# Refining a minibinder against a cupin domain

The binder covers a patch of β-strands and neighbouring loops on a Saliceae (S)-ureidoglycine aminohydrolase cupin domain-containing protein. The patch mixes aromatic and aliphatic side chains with polar and charged ones, and the 76-residue minibinder lays two helices across it.

Target sequence: MASMIISPTFSINRSSRDCKILKNTIRQCQGIKAMHIEKPLEELYNIRVERKVSRDKLAELGVSKWSVWKTDKCKLPWDWQVDQLVYIEEGEVRVVPEGSKKYMRFVAGDLVRYPKWFEADLFFNAPYQERYSFRAYGDDS

Starting binder sequence: QEEEEEEEEEEAMLRLARATHPIMQQIFQAGLPEIFEELRRLRRSVFRSGSKAEFRRKRREILAFLRENGYELAEQ

In silico complex, binder last:
């Protein structure tokens, strides 16, 4: 049980080294801040995204034969039970992963792969249109 | 034999995902939040089945739930 006496900065200090300690603290803070620059949410949640996908890539994938879904502005809670590949044709979606206060933003021209077991709230702006296809878990390039 | 059964299970899960996905979207867009959330719960449960028998039973539950609410899955 952590009973807190908040004096965290004091166990490290040495008075005769204050100038060096300050330099090291600044570097550590910069290094800590650099190490605390969070990975993109896409990487943390294993979301793959390609931006501005070419017509050749879309033809190769057969996107014109995928299912179509359209929506107006809304919030959709969603769970992926299989991997889904989505090409966004119009509009944007903001994806808030379960347990996160941050979002990923995907727009027209983006090809997104949502992994099995991902959970999120999806916020769509109108008009929104996508094409989608399902993949078995582990079907990845 | 076991590999053939595993492939059949994976295909059955994928077919169920494909079939129920647009129905979930339709129910949501129809403004039926209680039905949407129950179908969402049932889908989450069936795809986490621990056995073939459990999957088949839960799939029947989804089918029954959909019929009770005026929906049917496309043929798989």
């Amino acid at each position: 049980m952590a009973s807190m006496i908040i004096s965290p900065t004091f166990s490290i200090n040495r008075s005769s080294r204050d100038c060096k300690i300050l330099k090291n603290t600044i570097r550590q803070c910069q290094g800590i801040k650099a190490m605390h620059i969070e990975k993109p949410l896409e990487e943390l949640y294993n979301i793959r995204v390609e931006r501005k996908v070419s017509r050749d890539k879309l033809a190769e994938l057969g996107v014109s034969k995928w299912s179509v879904w359209k929506t107006d502005k809304c919030k959709l809670p969603w769970d992926w039970q299989v991997d889904q590949l989505v090409y966004i044709e119009e509009g944007e979606v903001r994806v808030v992963p379960e347990g996160s206060k941050k979002y990923m933003r995907f727009v027209a021209g983006d090809l997104v792969r949502y992994p099995k077991w991902f959970e999120a709230d999806l916020f769509f702006n109108a008009p929104y249109q996508e094409r989608y296809s399902f993949r078995a878990y582990g079907d990845d390039s | 034999q076991e590999e053939e059964e595993e492939e059949e299970e994976e295909e059955a899960m994928l077919r169920l995902a494909r079939a129920t996905h647009p129905i979930m979207q339709q129910i949501f867009q129809a403004g039926l939040p209680e039905i949407f959330e129950e179908l969402r719960r049932l889908r989450r449960s069936v795809f986490r089945s621990g056995s073939k028998a459990e999957f088949r039973r839960k799939r029947r539950e989804i089918l029954a739930f959909l019929r009770e609410n005026g929906y049917e899955l496309a043929e798989q």

All structures and binding effects described here are computed predictions, not measurements. Each mutant is built on the best design so far, called the template, and compared with it.

## 1. Phe28Tyr

Judged against the template, Phe28Tyr confers diminished predicted binding. In helix 1, Phe28 rests against the target's Cys74 and Leu76. Tyrosine trades Cys74 for Lys75 and Pro77 and hydrogen-bonds to the Lys75 backbone. The new bond may not repay the cost of stripping water from the hydroxyl. Phenylalanine stays.

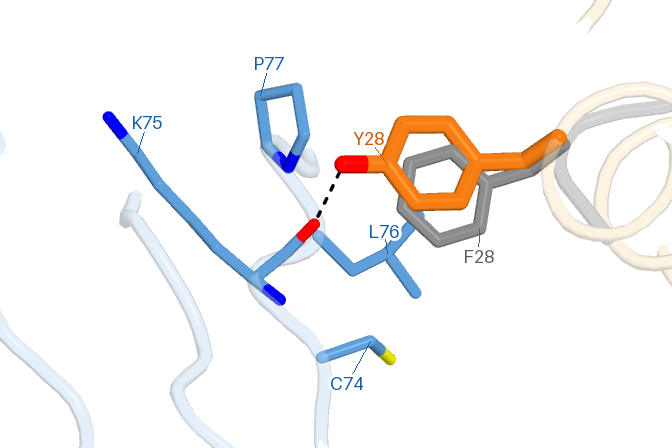
Phe28Tyr, with the old side chain gray, the new one orange, and target residues Cys74 to Pro77 blue. Here and below, any dashes link polar atoms that lie close in one sampled model; the text follows the consensus of the predictions, so the two can differ.

## 2. Gln25Val

Gln25Val is predicted to leave the binder holding the target more tightly. Glutamine at this helix 1 site touches target Trp69, while valine reaches both Trp69 and Trp78. A compact nonpolar group plausibly suits these rings better than an amide. Binder Ala17 and Phe47 also gain contacts, and this mutant becomes the template.

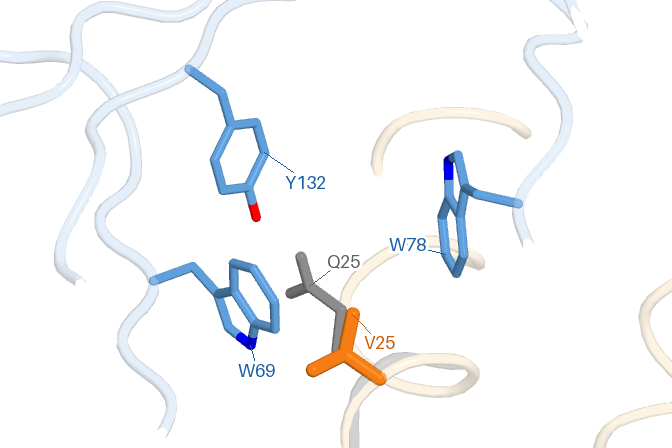
Gln25Val beside target Trp69, Trp78 and Tyr132.

## 3. Arg18Glu

Introduced into the template, Arg18Glu produces no net change in modelled binding. Both side chains lean from helix 1 onto target Phe134, suggesting that this contact is indifferent to charge. Arginine is kept.

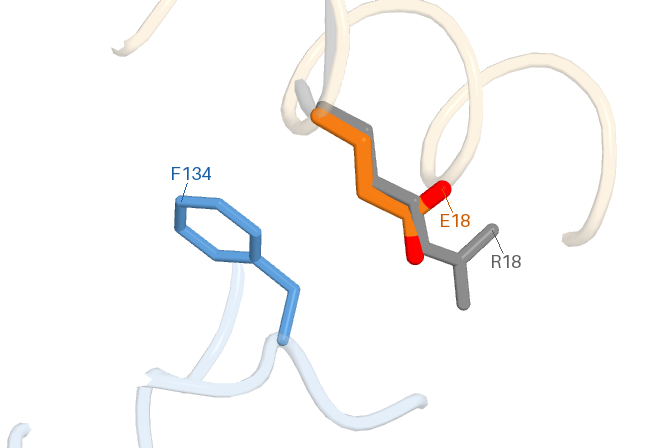
Arg18Glu beside target Phe134.

## 4. Arg40Glu

For Arg40Glu, the computed verdict is a greatly impaired binder. In helix 2, Arg40 lies against target Pro77 and forms a salt bridge with Asp79. Glutamate loses both interactions and brings a negative charge close to that aspartate, so attraction probably turns into repulsion. The template stands.

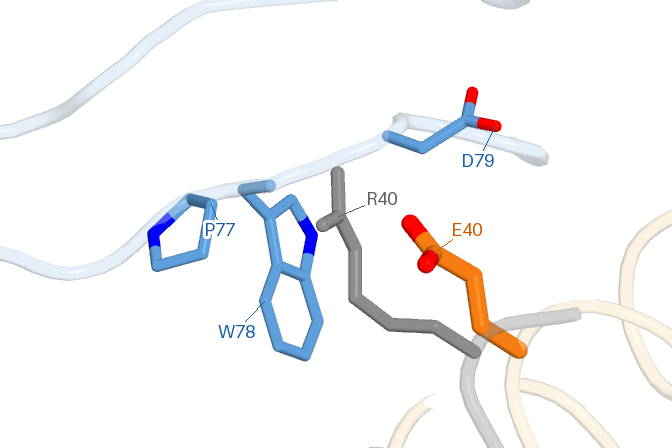
Arg40Glu with target Pro77, Trp78 and Asp79.

## 5. Leu14Trp

Leu14Trp behaves in the model as a severely compromised binder. Leu14, in helix 1, fits against target Phe134, Arg135 and Ala136. Tryptophan loses Arg135, and the contacts that binder Ala17 and Phe47 gained with Val25 disappear. The indole may be too bulky to let the helices settle, and leucine stays.

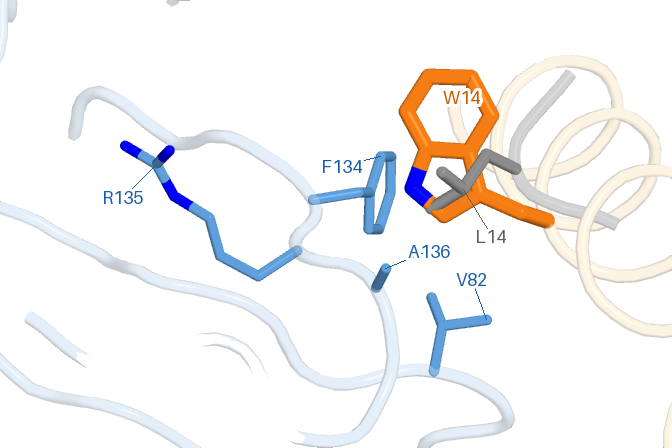
Leu14Trp among target Val82, Phe134, Arg135 and Ala136.

## 6. Glu10Thr and Arg43Met

Compared with the template, Glu10Thr with Arg43Met confers improved predicted binding. In helix 1, Glu10 has no lasting contact, while threonine grazes target Ala136. In helix 2, Arg43 brushes target Trp78, Asp79 and Gln81, and methionine only Gln81.

Such light contacts explain little, so the benefit may be indirect: binder Phe28 now also reaches target Lys75 and Pro77, and binder Arg40 reaches Trp78. Neither replacement can be credited alone, and both enter the template.

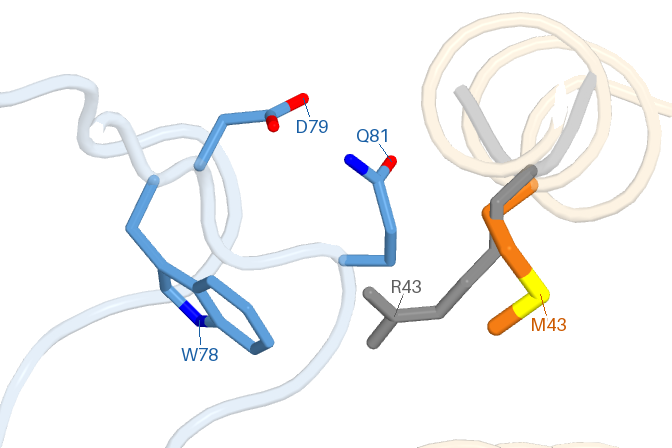
Arg43Met near target Trp78, Asp79 and Gln81.

## 7. Phe28Ser

Phe28Ser is expected to leave the binder attached far less tightly. The ring spans target Cys74 to Pro77, whereas serine hardly reaches Leu76 and Pro77. The binder shifts, and its His21 loses a hydrogen bond to target Tyr132. The ring apparently helps position the whole interface, and it is retained.

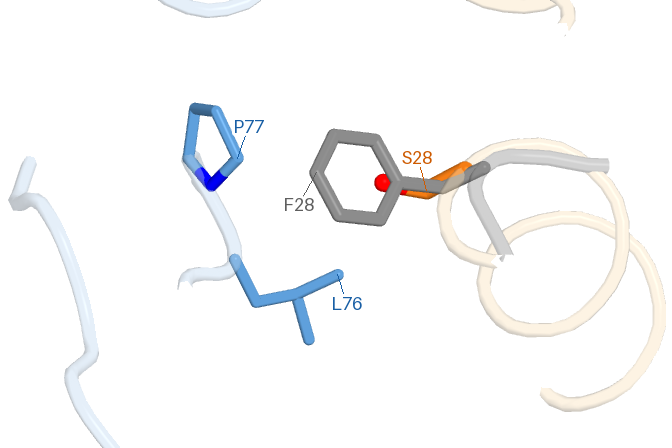
Phe28Ser near target Leu76 and Pro77, with the old binder superimposed on the new pose.

## 8. Leu14Glu and Arg40Lys

Placed in the template, Leu14Glu and Arg40Lys produce a loss in computed binding. Glu14 keeps leucine's partners and adds a hydrogen bond to the backbone of target Ala136. Lys40 bonds to the backbone of target Pro77 but gives up arginine's packing and salt bridge. Either change could be responsible, and neither is kept.

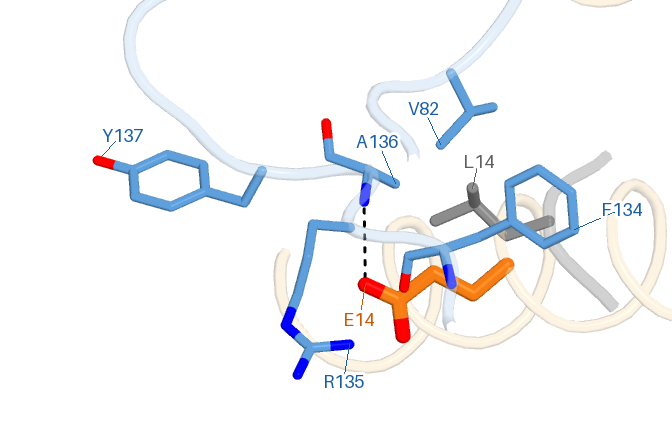
Leu14Glu with target Val82 and Phe134 to Tyr137.

## 9. Met24Val

The predicted verdict on Met24Val is a greatly impaired binder. Met24 extends from helix 1 to target Trp78. A shorter, branched valine might fall short of that ring, but the mutant cannot be placed reliably on the target, so its contacts are unknown. Methionine stays.

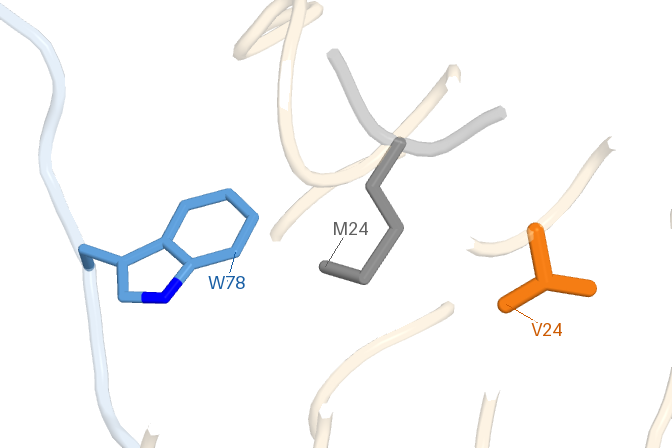
Met24Val near target Trp78, with the mutant overlaid on the template's pose.

## 10. Arg40Met

Arg40Met behaves as a compromised binder in the prediction. Methionine touches target Trp78 and Asp79 but loses Pro77 and cannot form the salt bridge. The penalty is milder than with glutamate, consistent with removing an attraction without adding a repulsion. Arginine remains.

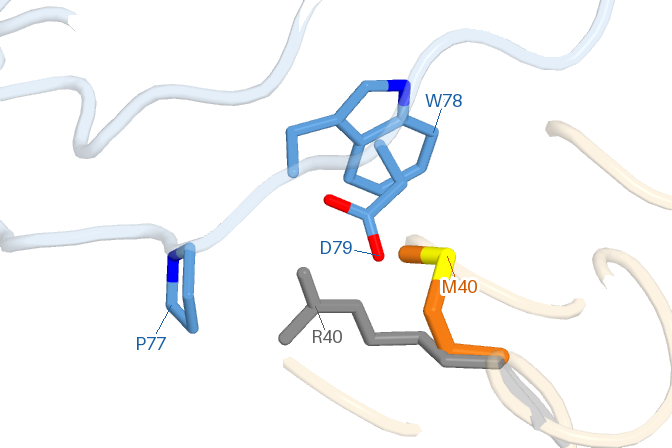
Arg40Met with target Pro77, Trp78 and Asp79.

## 11. Arg18Glu and Met24Val

Against the template, Arg18Glu with Met24Val confers sharply diminished predicted binding. The original residues touch target Phe134 and Trp78, respectively, but no dependable arrangement emerges for the mutant. The earlier single replacements point to Met24Val as the likely cause. Both are dropped.

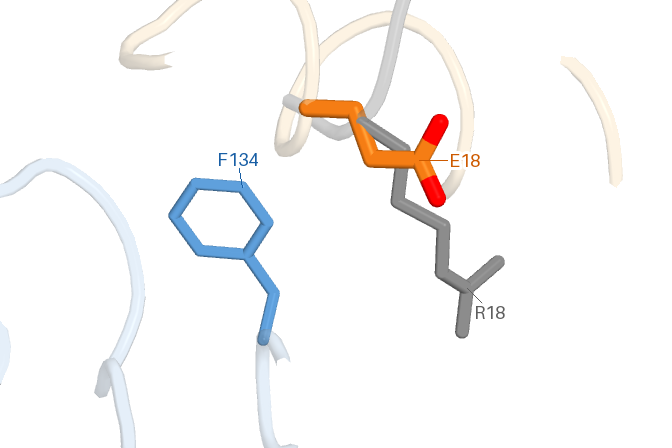
Arg18Glu near target Phe134, with the mutant overlaid on the template's pose.

## 12. His21Met and Arg40His

Together, His21Met and Arg40His are predicted to leave the binder gripping far less tightly. In helix 1, Met21 keeps histidine's contacts with target Trp78, Tyr132 and Phe134 but lacks the hydrogen bond to Tyr132. His40 loses target Pro77 and the salt bridge to Asp79. Both polar losses may contribute, and the template is unchanged.

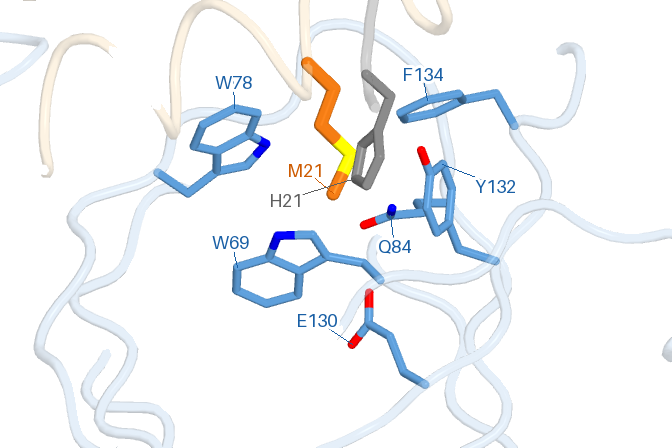
His21Met among target residues including Trp78, Tyr132 and Phe134.

## 13. Phe47Tyr

Introduced into the template, Phe47Tyr produces essentially no change in computed binding. Either ring at this helix 2 site meets target Gln81, Val82 and Trp117. The hydroxyl seems to be tolerated here, unlike at binder position 28, but offers no advantage. Phenylalanine is kept.

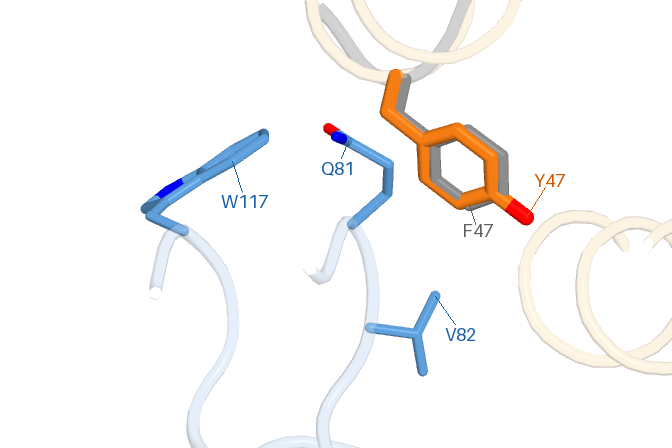
Phe47Tyr against target Gln81, Val82 and Trp117.

## 14. Glu37Ala

For Glu37Ala, the modelled verdict is an equivalent binder. Glu37, in helix 2, only skims target Pro77, and alanine makes no persistent contact, so there is probably little to lose. The replacement is not adopted.

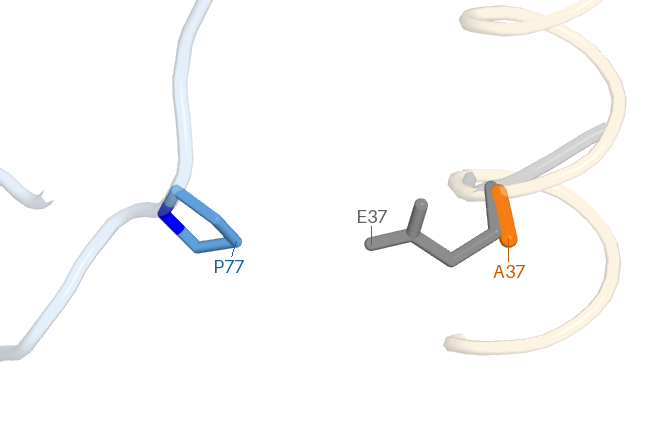
Glu37Ala near target Pro77.

## 15. Gln29Met

Gln29Met behaves in the model as a severely compromised binder. From helix 1, Gln29 hydrogen-bonds to the backbone of target Lys70. Methionine is similar in length but has no amide, which may explain the loss, although the mutant's placement is too uncertain to tell. Glutamine stays.

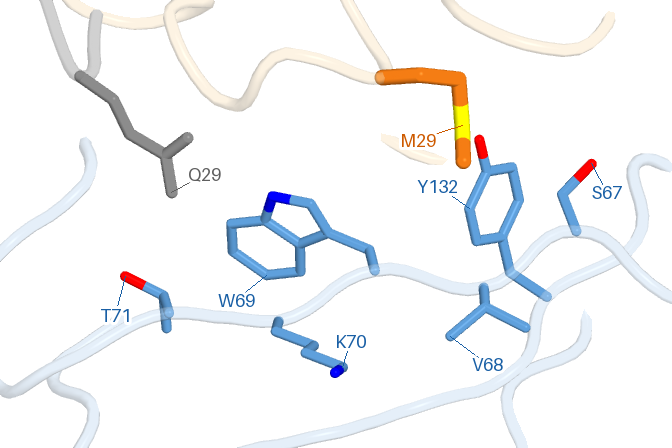
Gln29Met near target Trp69, Lys70 and Thr71, with the mutant overlaid on the template's pose.

## 16. Arg18Glu

Judged against the present template, which includes Thr10 and Met43, Arg18Glu confers no appreciable change in predicted binding. Glutamate preserves the contact with target Phe134 and adds a hydrogen bond to Ser67, perhaps merely replacing one to water. Arginine is again retained.

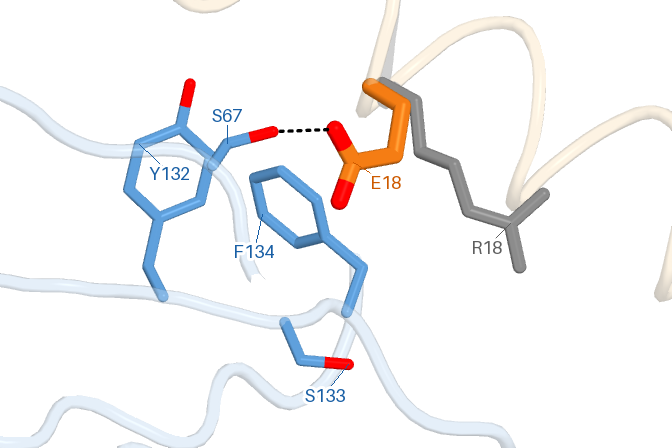
Arg18Glu with target Ser67, Tyr132, Ser133 and Phe134.

## 17. Phe28Val and Phe36Tyr

Phe28Val with Phe36Tyr is expected to leave the binder bound far less tightly. Val28 retains only Leu76 from the target's Cys74 to Pro77 stretch. In helix 2, Phe36 covers target Leu76, Pro77 and Trp78, while tyrosine keeps only Pro77 and bonds to its backbone. Reduced nonpolar coverage is a likely cause, though the two effects cannot be separated. Both phenylalanines stay.

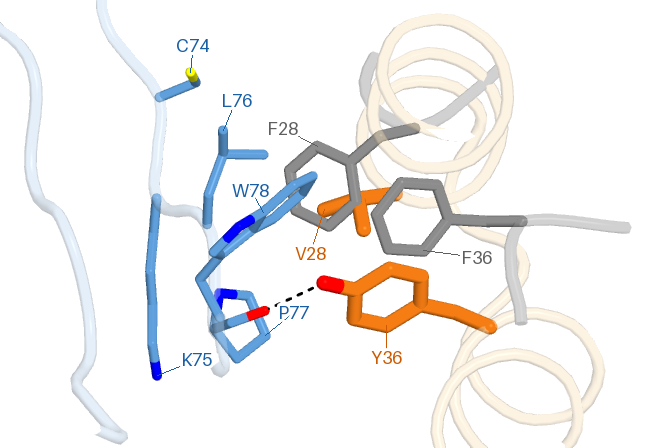
Phe28Val and Phe36Tyr along target Cys74 to Trp78.

## 18. Arg18Trp and Gln29Tyr

Added to the template, Arg18Trp and Gln29Tyr produce a large loss in predicted binding. Trp18 reaches beyond target Phe134 to Tyr132 and Ser133, while Tyr29 exchanges the bond to the target's Lys70 backbone for one to Thr71. The Gln29Met result casts suspicion on position 29, but tryptophan's bulk may also matter. Neither is carried forward.

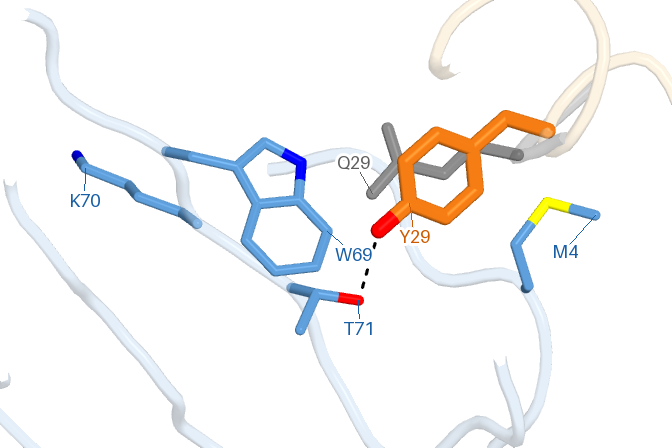
Gln29Tyr with target Met4, Trp69, Lys70 and Thr71.

## What this target wants from a binder

The best design is mutant 6, carrying Glu10Thr, Gln25Val and Arg43Met. It is predicted to bind far better than the starting design, and its interface is modelled with confidence.

Final binder sequence: QEEEEEEEETEAMLRLARATHPIMVQIFQAGLPEIFEELRRLMRSVFRSGSKAEFRRKRREILAFLRENGYELAEQ

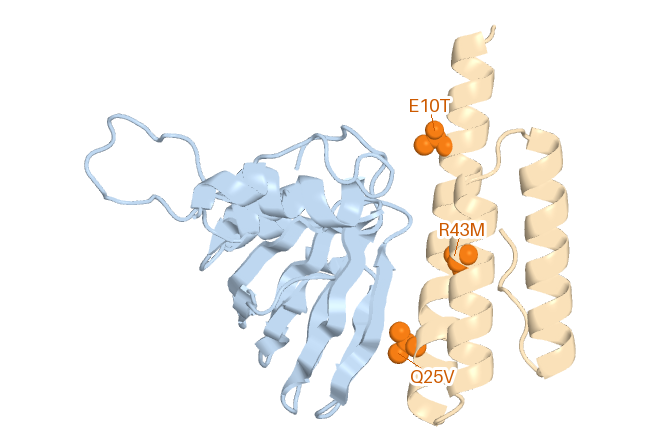
The final complex, with the target pale blue, the binder pale orange, and the side chains that differ from the start as orange spheres.

The predictions favor a nonpolar binder core: Val25 on target Trp69, Met24 on Trp78, and Phe28 and Phe36 along the strand from Cys74 to Trp78. Nearby, they favor a moderately sized Leu14 against target Phe134, and Thr10 with Met43 as a pair.

They also favor particular polar partners: binder Arg40 opposite target Asp79, Gln29 at the target's Lys70 backbone and, less certainly, His21 beside target Tyr132. Other binder sites are more forgiving, with glutamate tolerated at 18, alanine at 37 and tyrosine at 47.

The changes to avoid, by these predictions, are shortening binder residues 24 or 28, adding a hydroxyl at 28, enlarging 14 to tryptophan, removing the amide at 29, and neutralizing or reversing the charge at 40. An extra hydrogen bond alone is no reason to expect tighter binding.